Target, a PepSY propeptide and peptidase M4 protein from Methylophaga lonarensis (possibly a single domain of it): MAMPGTLALADIDHRAARELRLSGKILPLERIIEVVREVKTGIIIETELEFEKGRYIYEVEILDDDGLVWEIELDAATAEILKIELDD

Starting design, an 88-residue minibinder: MSKKELRRELFKLLSRKEIKEIFSKLLRIAAKYIEPGVPASFLYSEDESFIEKLKKDAEESNDENYKKAVKEFEKLRKELLELIKEKQ

The predicted pose of the binder on its target:
């Protein structure tokens, strides 16, 4: 059960995430990034994998040329974009 | 340091072309081998614990490409740290 209220406690660590990718339960991060690049320009400064409500979610933060950070959430199994918002 | 302060610091650093280029290389390696990615702030911090975990995981994997990728990642991160110290 994920612990409420902290981002670090919701994170899936590297080893667990690698096992999910190798078993085919999530797409490779490379593929997630390809989809992100189609909808948002900038420098990806953070990626996190979370498990919420029965599905794996990639959260991607992008720093744009104006210094603003955007958060994009994607279904990690399908690369469906679920949310795009300014993270201020 | 707050998340907002880290993002401002990162924006300043990434305005330097050579730093942006190394960040891009590090993130490409991370996308291929280091799910779910690495926070950008970790790439230029003094915290070595993530790198040591990554090296151990790669050695246990018996995957020569993964081992090579981790060695390159560590080397590029060291270069990044040197560049940050040399230029203002």
């Amino acid at each position: 059960m994920a612990m409420p209220g902290t981002l670090a406690l919701a994170d899936i660590d590297h080893r667990a995430a690698r096992e999910l990718r190798l078993s085919g339960k999530i797409l490779p991060l490379e593929r997630i990034i390809e989809v992100v690049r189609e909808v948002k320009t900038g420098i990806i400064i953070e990626t996190e994998l979370e498990f919420e409500k029965g599905r794996y979610i990639y959260e991607v933060e992008i720093l744009d040329d104006d210094g603003l950070v955007w958060e994009i959430e994607l279904d990690a199994a399908t690369a469906e974009i679920l949310k795009i918002e300014l993270d201020d | 340091m707050s998340k907002k302060e880290l993002r401002r610091e990162l924006f300043k650093l990434l305005s330097r072309k050579e730093i942006k280029e190394i960040f891009s290389k590090l993130l490409r390696i991370a996308a291929k081998y280091i799910e779910p990615g690495v926070p950008a702030s970790f790439l230029y911090s003094e915290d070595e614990s993530f790198i040591e975990k990554l090296k151990k995981d790669a050695e246990e994997s018996n995957d020569e490409n993964y081992k090579k990728a981790v060695k390159e990642f560590e080397k590029l991160r060291k270069e990044l740290l040197e560049l940050i110290k040399e230029k203002q």

The site spanned helices and strands of the target. One helix presented His14, Arg15, Ala17, Arg18 and Arg21, and another Leu29, Glu30, Ile33 and Arg37. The strands offered a hydrophobic surface of Ile43, Ile45, Leu63 and Val69, with the acidic Glu46, Glu61 and Asp87 nearby.

In the starting design, the binder's first helix lay against the strands. The end of its second helix and the following loop reached the target's Glu30, His14 and Arg21, while acidic residues further along the binder paired with Arg15 and Arg18. All structures and binding effects described here came from computation, not measurement. Each round made substitutions in the incumbent, the best design up to that point, and was compared with it.

## Round 1: positions 7, 31 and 66

With Arg7Leu/Ala31Glu/Tyr66Asn, predicted affinity fell sharply. The binder's Arg7, in the first helix, had formed salt bridges with the target's Glu61 and Asp87 and a hydrogen bond to the Asp87 backbone. Leucine kept only the packing against Val69. In the fifth helix, Asn66 lost the tyrosine's hydrogen bond to the target's His14 and hardly reached Arg18, which also lost its salt bridge with the binder's Asp63.

Glu31, in the second helix, retained the backbone hydrogen bond to the target's Glu30 and gained a salt bridge with Arg37. The polar losses elsewhere probably outweighed that gain, though the substitutions could not be judged separately. The starting design remained the incumbent.

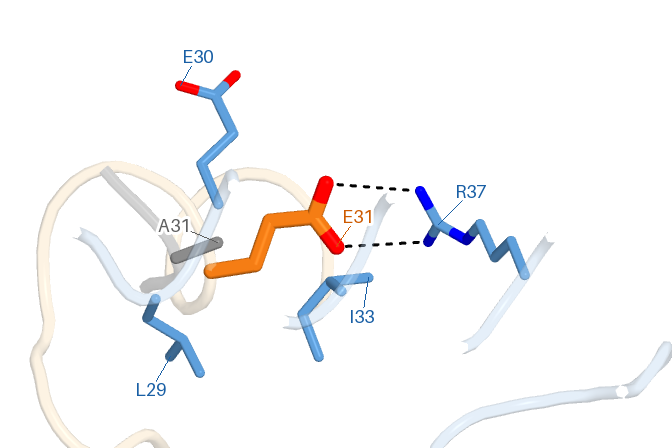
Ala31Glu, with the old side chain in gray, the new one in orange, and the target's Leu29, Glu30, Ile33 and Arg37 in blue. Dashes in these pictures mark polar contacts in a single prediction; the text follows the consensus of the predictions, so the two can differ.

## Round 2: positions 31, 35 and 36

Ala31Gly/Glu35Gln/Pro36Ala was predicted to be beneficial and became the incumbent. The binder's Glu35, in the loop after the second helix, had formed a salt bridge with the target's Arg21. Gln35 gave that up but nestled among Ala17, Arg18, Arg21, Ile26, Pro28 and Leu29. It hydrogen-bonded to the backbone of Leu27 and Leu29, and to Tyr58 through both its side chain and its backbone. A neutral amide can donate as well as accept hydrogen bonds, which plausibly suited this pocket better than a carboxylate.

Gly31 shed the alanine's packing but kept the backbone bond to the target's Glu30. Ala36 touched only His14, whereas proline had also reached Ala17, Thr47, Glu48, Leu49 and Tyr58. The binder's Tyr66 lost its hydrogen bond to His14. The gain belonged to the combination, with no single substitution isolated.

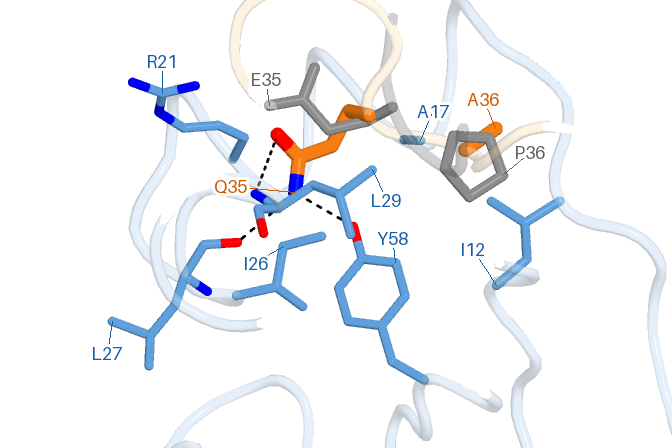
Glu35Gln and Pro36Ala beside the target's Ala17, Arg21, Ile26, Leu27, Leu29 and Tyr58.

## Round 3: position 32

Lys32Pro made the modelled interaction much weaker. The lysine, late in the binder's second helix, had only grazed the target's Arg21 and Glu30. Pro32 made a backbone hydrogen bond to Arg21, but its neighbour Gly31 lost the one to Glu30. Proline has a constrained backbone and no amide hydrogen, so it likely distorted the end of the helix.

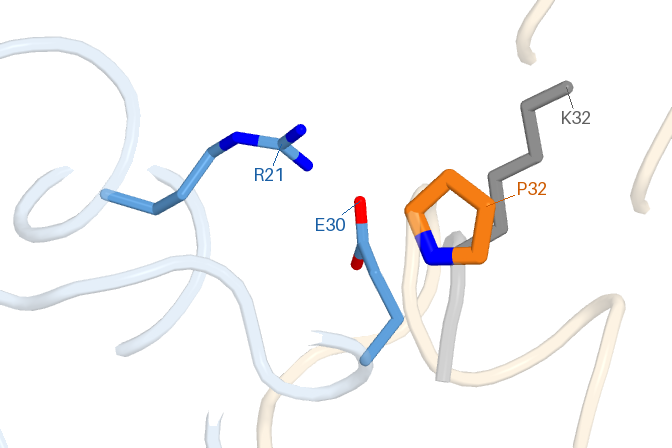
Lys32Pro with the target's Arg21 and Glu30.

## Round 4: position 31

The Gly31Lys variant was predicted to bind far more weakly. Lysine lay against the target's Leu29, Glu30 and Ile33, but the backbone hydrogen bond to Glu30 disappeared and no salt bridge replaced it. Alanine and glutamate had both kept that bond in earlier designs, so glycine was not its only option. The long, basic side chain may have prevented close approach in the incumbent's arrangement.

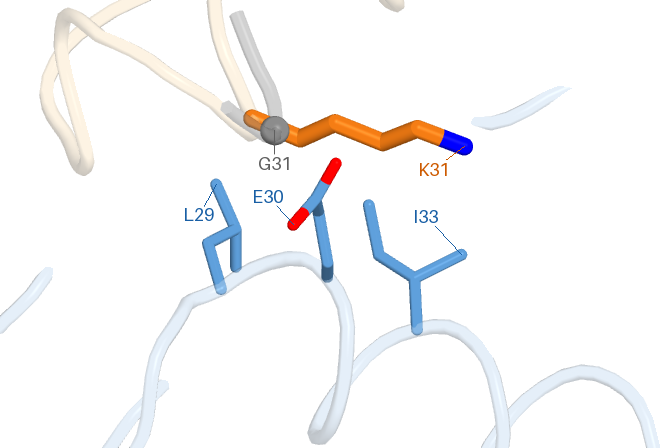
Gly31Lys next to the target's Leu29, Glu30 and Ile33.

## Round 5: positions 7, 11 and 38

Arg7Lys/Phe11Met/Val38Ala was predicted to be deleterious. Lys7 preserved the salt bridges with the target's Glu61 and Asp87 and the contact with Val69, but not the hydrogen bond to the Asp87 backbone. One helical turn along, Met11 still touched Leu63 and Gly67 but lost the phenylalanine's contacts with Asp65 and Asp66. The binder's loop position 38 was marginal with either residue. Conservative as they were, the first-helix substitutions each removed something, and either could have contributed.

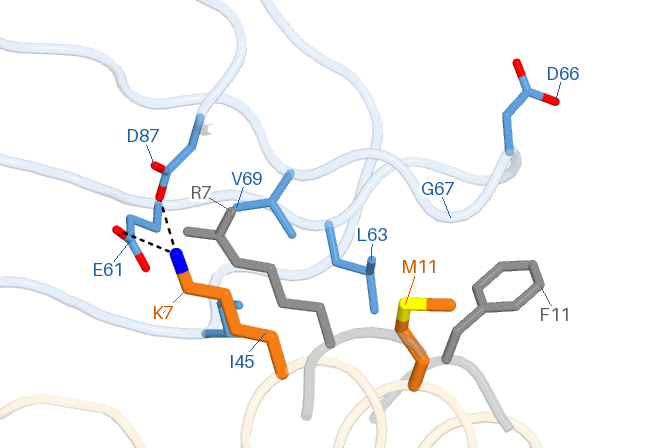
Arg7Lys and Phe11Met with the target's Glu61, Leu63, Asp66, Gly67, Val69 and Asp87.

## Round 6: position 35

Predicted affinity dropped steeply with Gln35Phe. The ring rested against the target's Ala17, Arg18 and Arg21, and the binder's backbone still bonded to Tyr58. Gone were the contacts with Ile26, Pro28 and Leu29, along with the side-chain hydrogen bonds to Leu27, Leu29 and Tyr58. The pocket appeared to need a slim polar group that could pair with the target's backbone, which a phenyl ring cannot do.

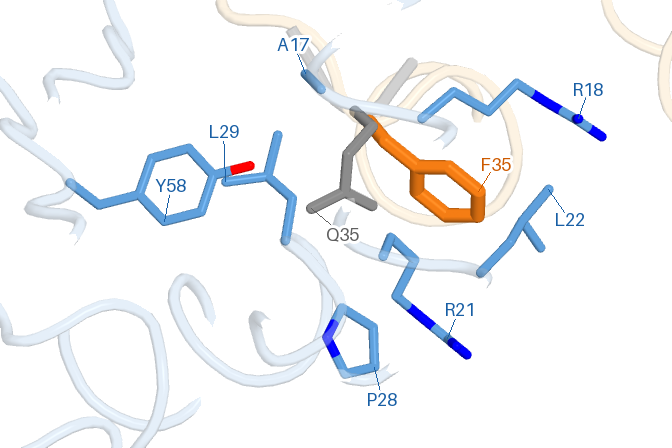
Gln35Phe among the target's Ala17, Arg18, Arg21, Pro28, Leu29 and Tyr58.

## Round 7: positions 10, 40 and 57

Leu10Asn/Ala40Val/Asp57Pro was predicted to be severely damaging. The complex could not be modelled with confidence, so no new contacts could be assigned. In the incumbent, Leu10 had lightly touched the target's Ile45 and Leu63, Ala40 had brushed Ile45 and Glu46, and Asp57 had formed a salt bridge with Arg15. Proline removed that charge and may have disrupted the binder's fourth helix. A polar residue at 10 or a branched one at 40 could also have been responsible.

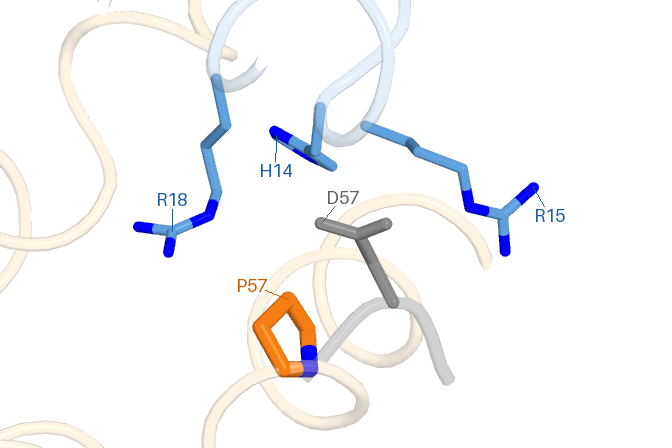
Asp57Pro, with the variant laid onto the incumbent's pose, near the target's His14, Arg15 and Arg18.

## Round 8: position 36

Ala36Pro, a return to the starting residue, was predicted to be strongly deleterious. Proline itself made broader contact than alanine, adding the target's Ala17 and Leu49 to His14 and making a backbone hydrogen bond to Thr47. Next door, however, the binder's Gln35 lost its packing on Pro28 and its backbone bond to Tyr58. This isolated reversal supported alanine in the incumbent, probably because a less constrained loop let the glutamine seat fully.

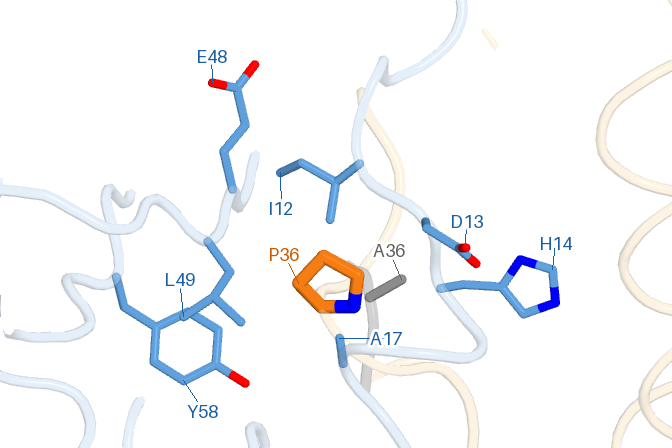
Ala36Pro with the target's His14, Ala17, Glu48, Leu49 and Tyr58.

## Round 9: positions 7, 31 and 43

Under Arg7Lys/Gly31Arg/Leu43Glu, the modelled interaction weakened greatly. Lys7 added a salt bridge with the target's Glu46 and packing on Ile45, but again lacked the bond to the Asp87 backbone. Arg31 touched Leu29 and Glu30 and, like lysine at that position, lost the backbone bond to Glu30. Position 43, in the binder's third helix, had no stable target contact before or after.

Elsewhere in the binder, Lys3 traded the target's Asp87 for Glu46, Phe11 lost Asp65, and Gln35 lost Ile26. The resemblance to round 4 made Arg31 a likely contributor, although it was not isolated.

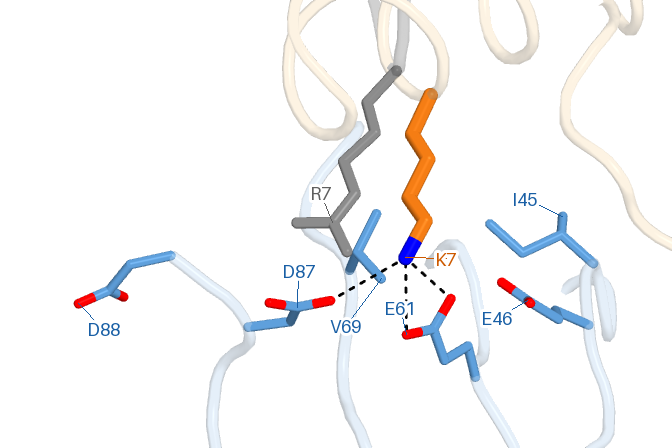
Arg7Lys with the target's Ile45, Glu46, Glu61, Val69 and Asp87.

## Round 10: position 35

Gln35Arg was predicted to bind much more weakly. Arginine kept only the contact with the target's Ala17 and none of the glutamine's hydrogen bonds. The binder's Gly31 also lost its bond to Glu30, and a distant new salt bridge from Lys3 to the target's Glu61 did not compensate. Arginine was probably too long for the pocket, and its charge ill suited to a rim bearing Arg18 and Arg21.

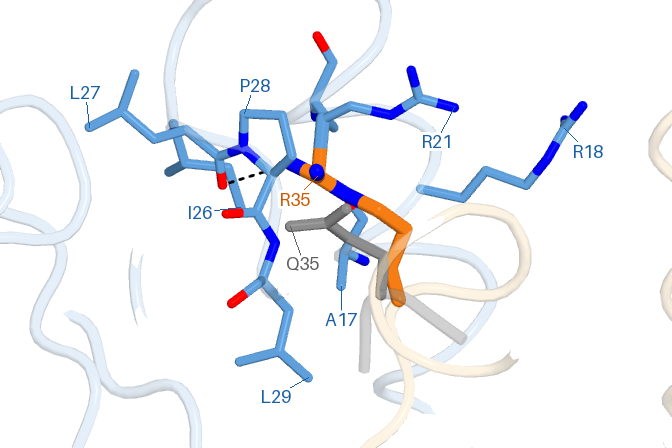
Gln35Arg beside the target's Ala17, Arg18, Arg21, Ile26, Leu27, Pro28 and Leu29.

## Round 11: position 34

Ile34Ser caused a large fall in predicted affinity. The isoleucine, at the end of the binder's second helix, had packed against the target's His14, and serine replaced that contact with a hydrogen bond. Hydrophobic bulk seemed to be worth more here, either for covering the histidine ring or for supporting the adjoining loop.

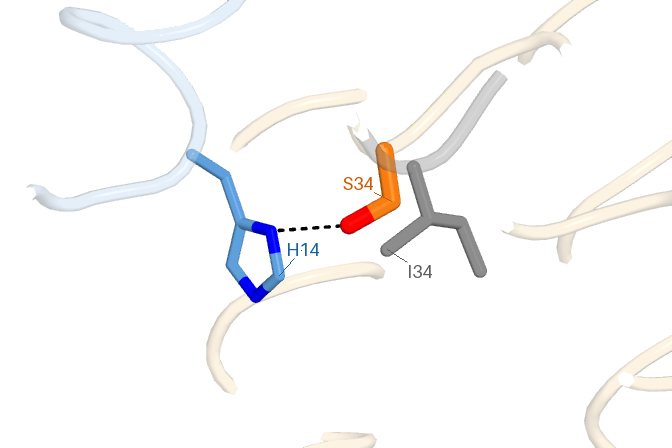
Ile34Ser and the target's His14.

## Round 12: position 50

Predicted affinity rose with Phe50Tyr, and this variant became the incumbent. In the binder's fourth helix, Phe50 had packed against the target's His14. Tyr50 only skimmed it, while the binder's Lys53 now packed there. The added hydroxyl may have shifted the side chains around the histidine, but the contacts did not clearly explain the gain.

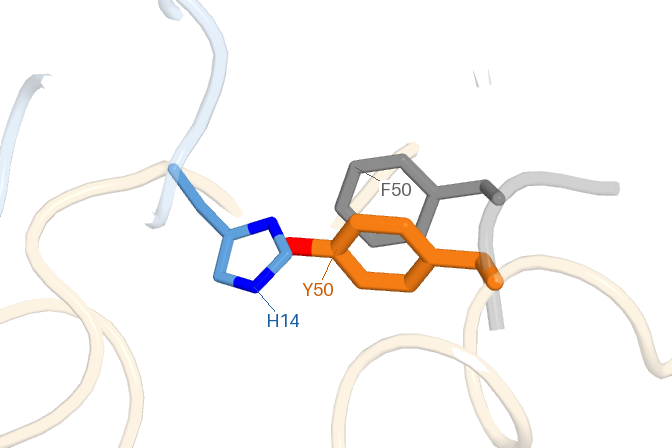
Phe50Tyr and the target's His14.

## Round 13: positions 7, 24 and 27

Arg7Tyr/Ser24Glu/Leu27Ile weakened the modelled interaction. Tyr7 packed against the target's Ile45, Val69 and Asp87 and hydrogen-bonded to Glu61 and Asp87, but could not keep the salt bridge with Asp87. In the binder's second helix, Glu24 just reached the target's Ile43, and Ile27 made only faint contact with Ile33 and Ile44, where leucine had packed.

The binder's Ala36 and Val38 gained backbone bonds to the target's Leu49 and Thr47, respectively. Meanwhile its Tyr33 lost a backbone bond to Arg18, Gly37 lost one to Thr47, and Ile34 left His14. Lost charge, looser packing and the shifted loop were all possible causes.

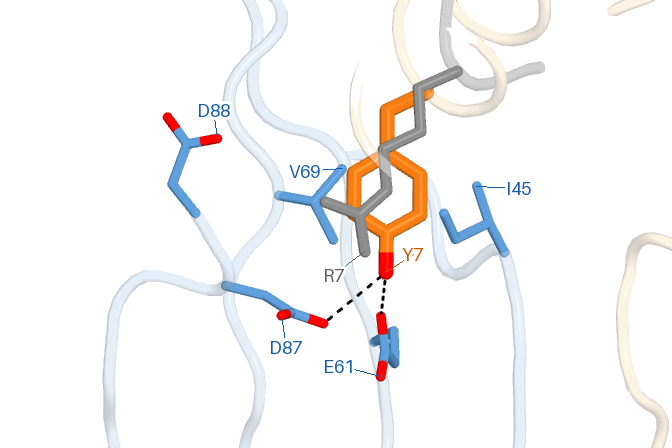
Arg7Tyr with the target's Ile45, Glu61, Val69 and Asp87.

## Round 14: position 28

Arg28Asp was predicted to be neutral, and the incumbent was retained. The arginine, in the binder's second helix, had no stable target contact. Aspartate came only to the edge of the target's Arg37, without forming a salt bridge, and the binder's Lys53 lost its packing on His14. The position was probably too peripheral for its charge to matter.

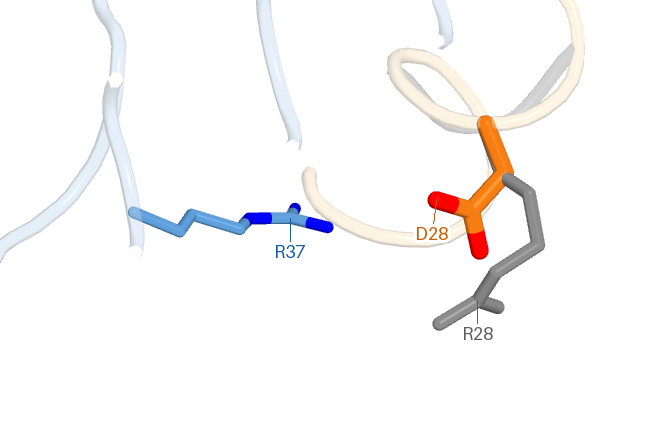
Arg28Asp near the target's Arg37.

## Round 15: position 7

On its own, Arg7Tyr lowered predicted affinity. Tyrosine again packed against the target's Ile45, Val69 and Asp87, and hydrogen-bonded to Asp87 in place of the salt bridge. The binder's Val38 took over from Gly37 in bonding to Thr47, while Tyr50 gained packing on His14 as Ile34 and Lys53 lost it.

This substitution was thus enough to cause a decline like that of round 13. Together with the lysine variants, it suggested that the acidic patch preferred arginine's combination of positive charge and backbone hydrogen bonding.

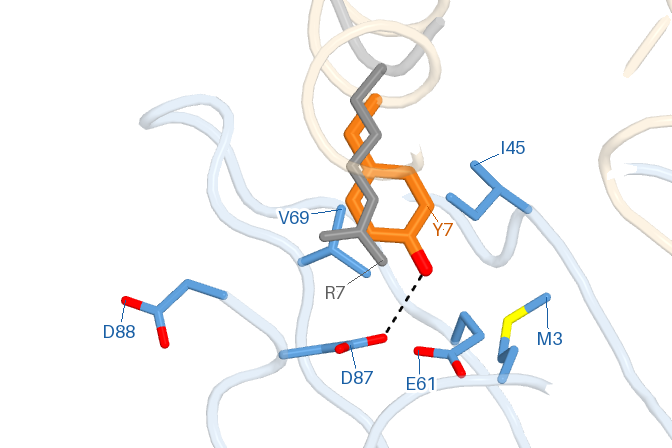
Arg7Tyr beside the target's Ile45, Glu61, Val69, Asp87 and Asp88.

## Round 16: position 27

The Leu27Phe variant was predicted to bind more weakly. Leucine had bridged the target's Ile33 and Ile44. The larger ring left Ile33 and lay along the strand from Ile44 to Thr47. Some contacts appeared, including a salt bridge from the binder's Arg7 to Glu61, but its Phe11 lost Asp65, Tyr33 lost Arg18, and Ile34 lost His14. Given the loose fit of isoleucine in round 13, leucine's shape seemed to matter more than hydrophobicity alone.

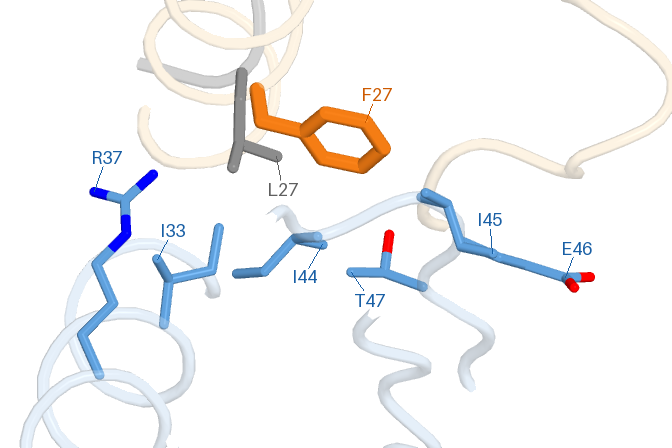
Leu27Phe with the target's Ile33, Arg37, Ile44, Ile45, Glu46 and Thr47.

## The final design

The best design was the incumbent from round 12, carrying Ala31Gly/Glu35Gln/Pro36Ala/Phe50Tyr. Its interface was modelled with confidence, and it was predicted to bind far more tightly than the starting design.

Final sequence: MSKKELRRELFKLLSRKEIKEIFSKLLRIAGKYIQAGVPASFLYSEDESYIEKLKKDAEESNDENYKKAVKEFEKLRKELLELIKEKQ

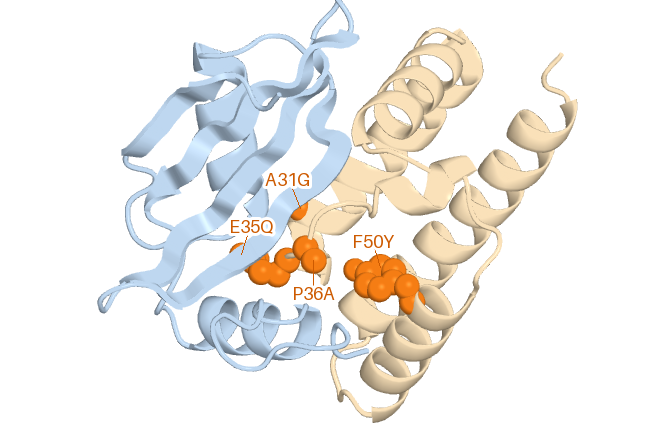
The whole final complex, with the target in pale blue, the binder in pale orange, and side chains that differ from the start as orange spheres.

## What the target wanted

The predictions favored a tightly fitted stretch from binder position 31 to 36. Glutamine at 35 supplied a neutral amide for the pocket formed by the target's Leu27 and Leu29 backbone and Tyr58. Glycine at 31 kept the backbone bond to Glu30, and alanine at 36 appeared to let the glutamine settle. Phenylalanine or arginine at 35, long basic residues at 31, and proline at 32 or 36 were disfavored.

Around the target's His14, the predictions favored hydrophobic isoleucine at binder position 34 and, for less clear reasons, tyrosine at 50. They also preferred arginine at 7 against Asp87 and leucine at 27 between Ile33 and Ile44, while position 28 tolerated either charge. The binder's Phe11 covered the target's Leu63, and its Asp57, Glu60 and Asp63 paired with Arg15 and Arg18, though none of these was tested alone.

Broader contact at one residue was often predicted to be a poor trade when it cost a backbone hydrogen bond or unseated a neighbour.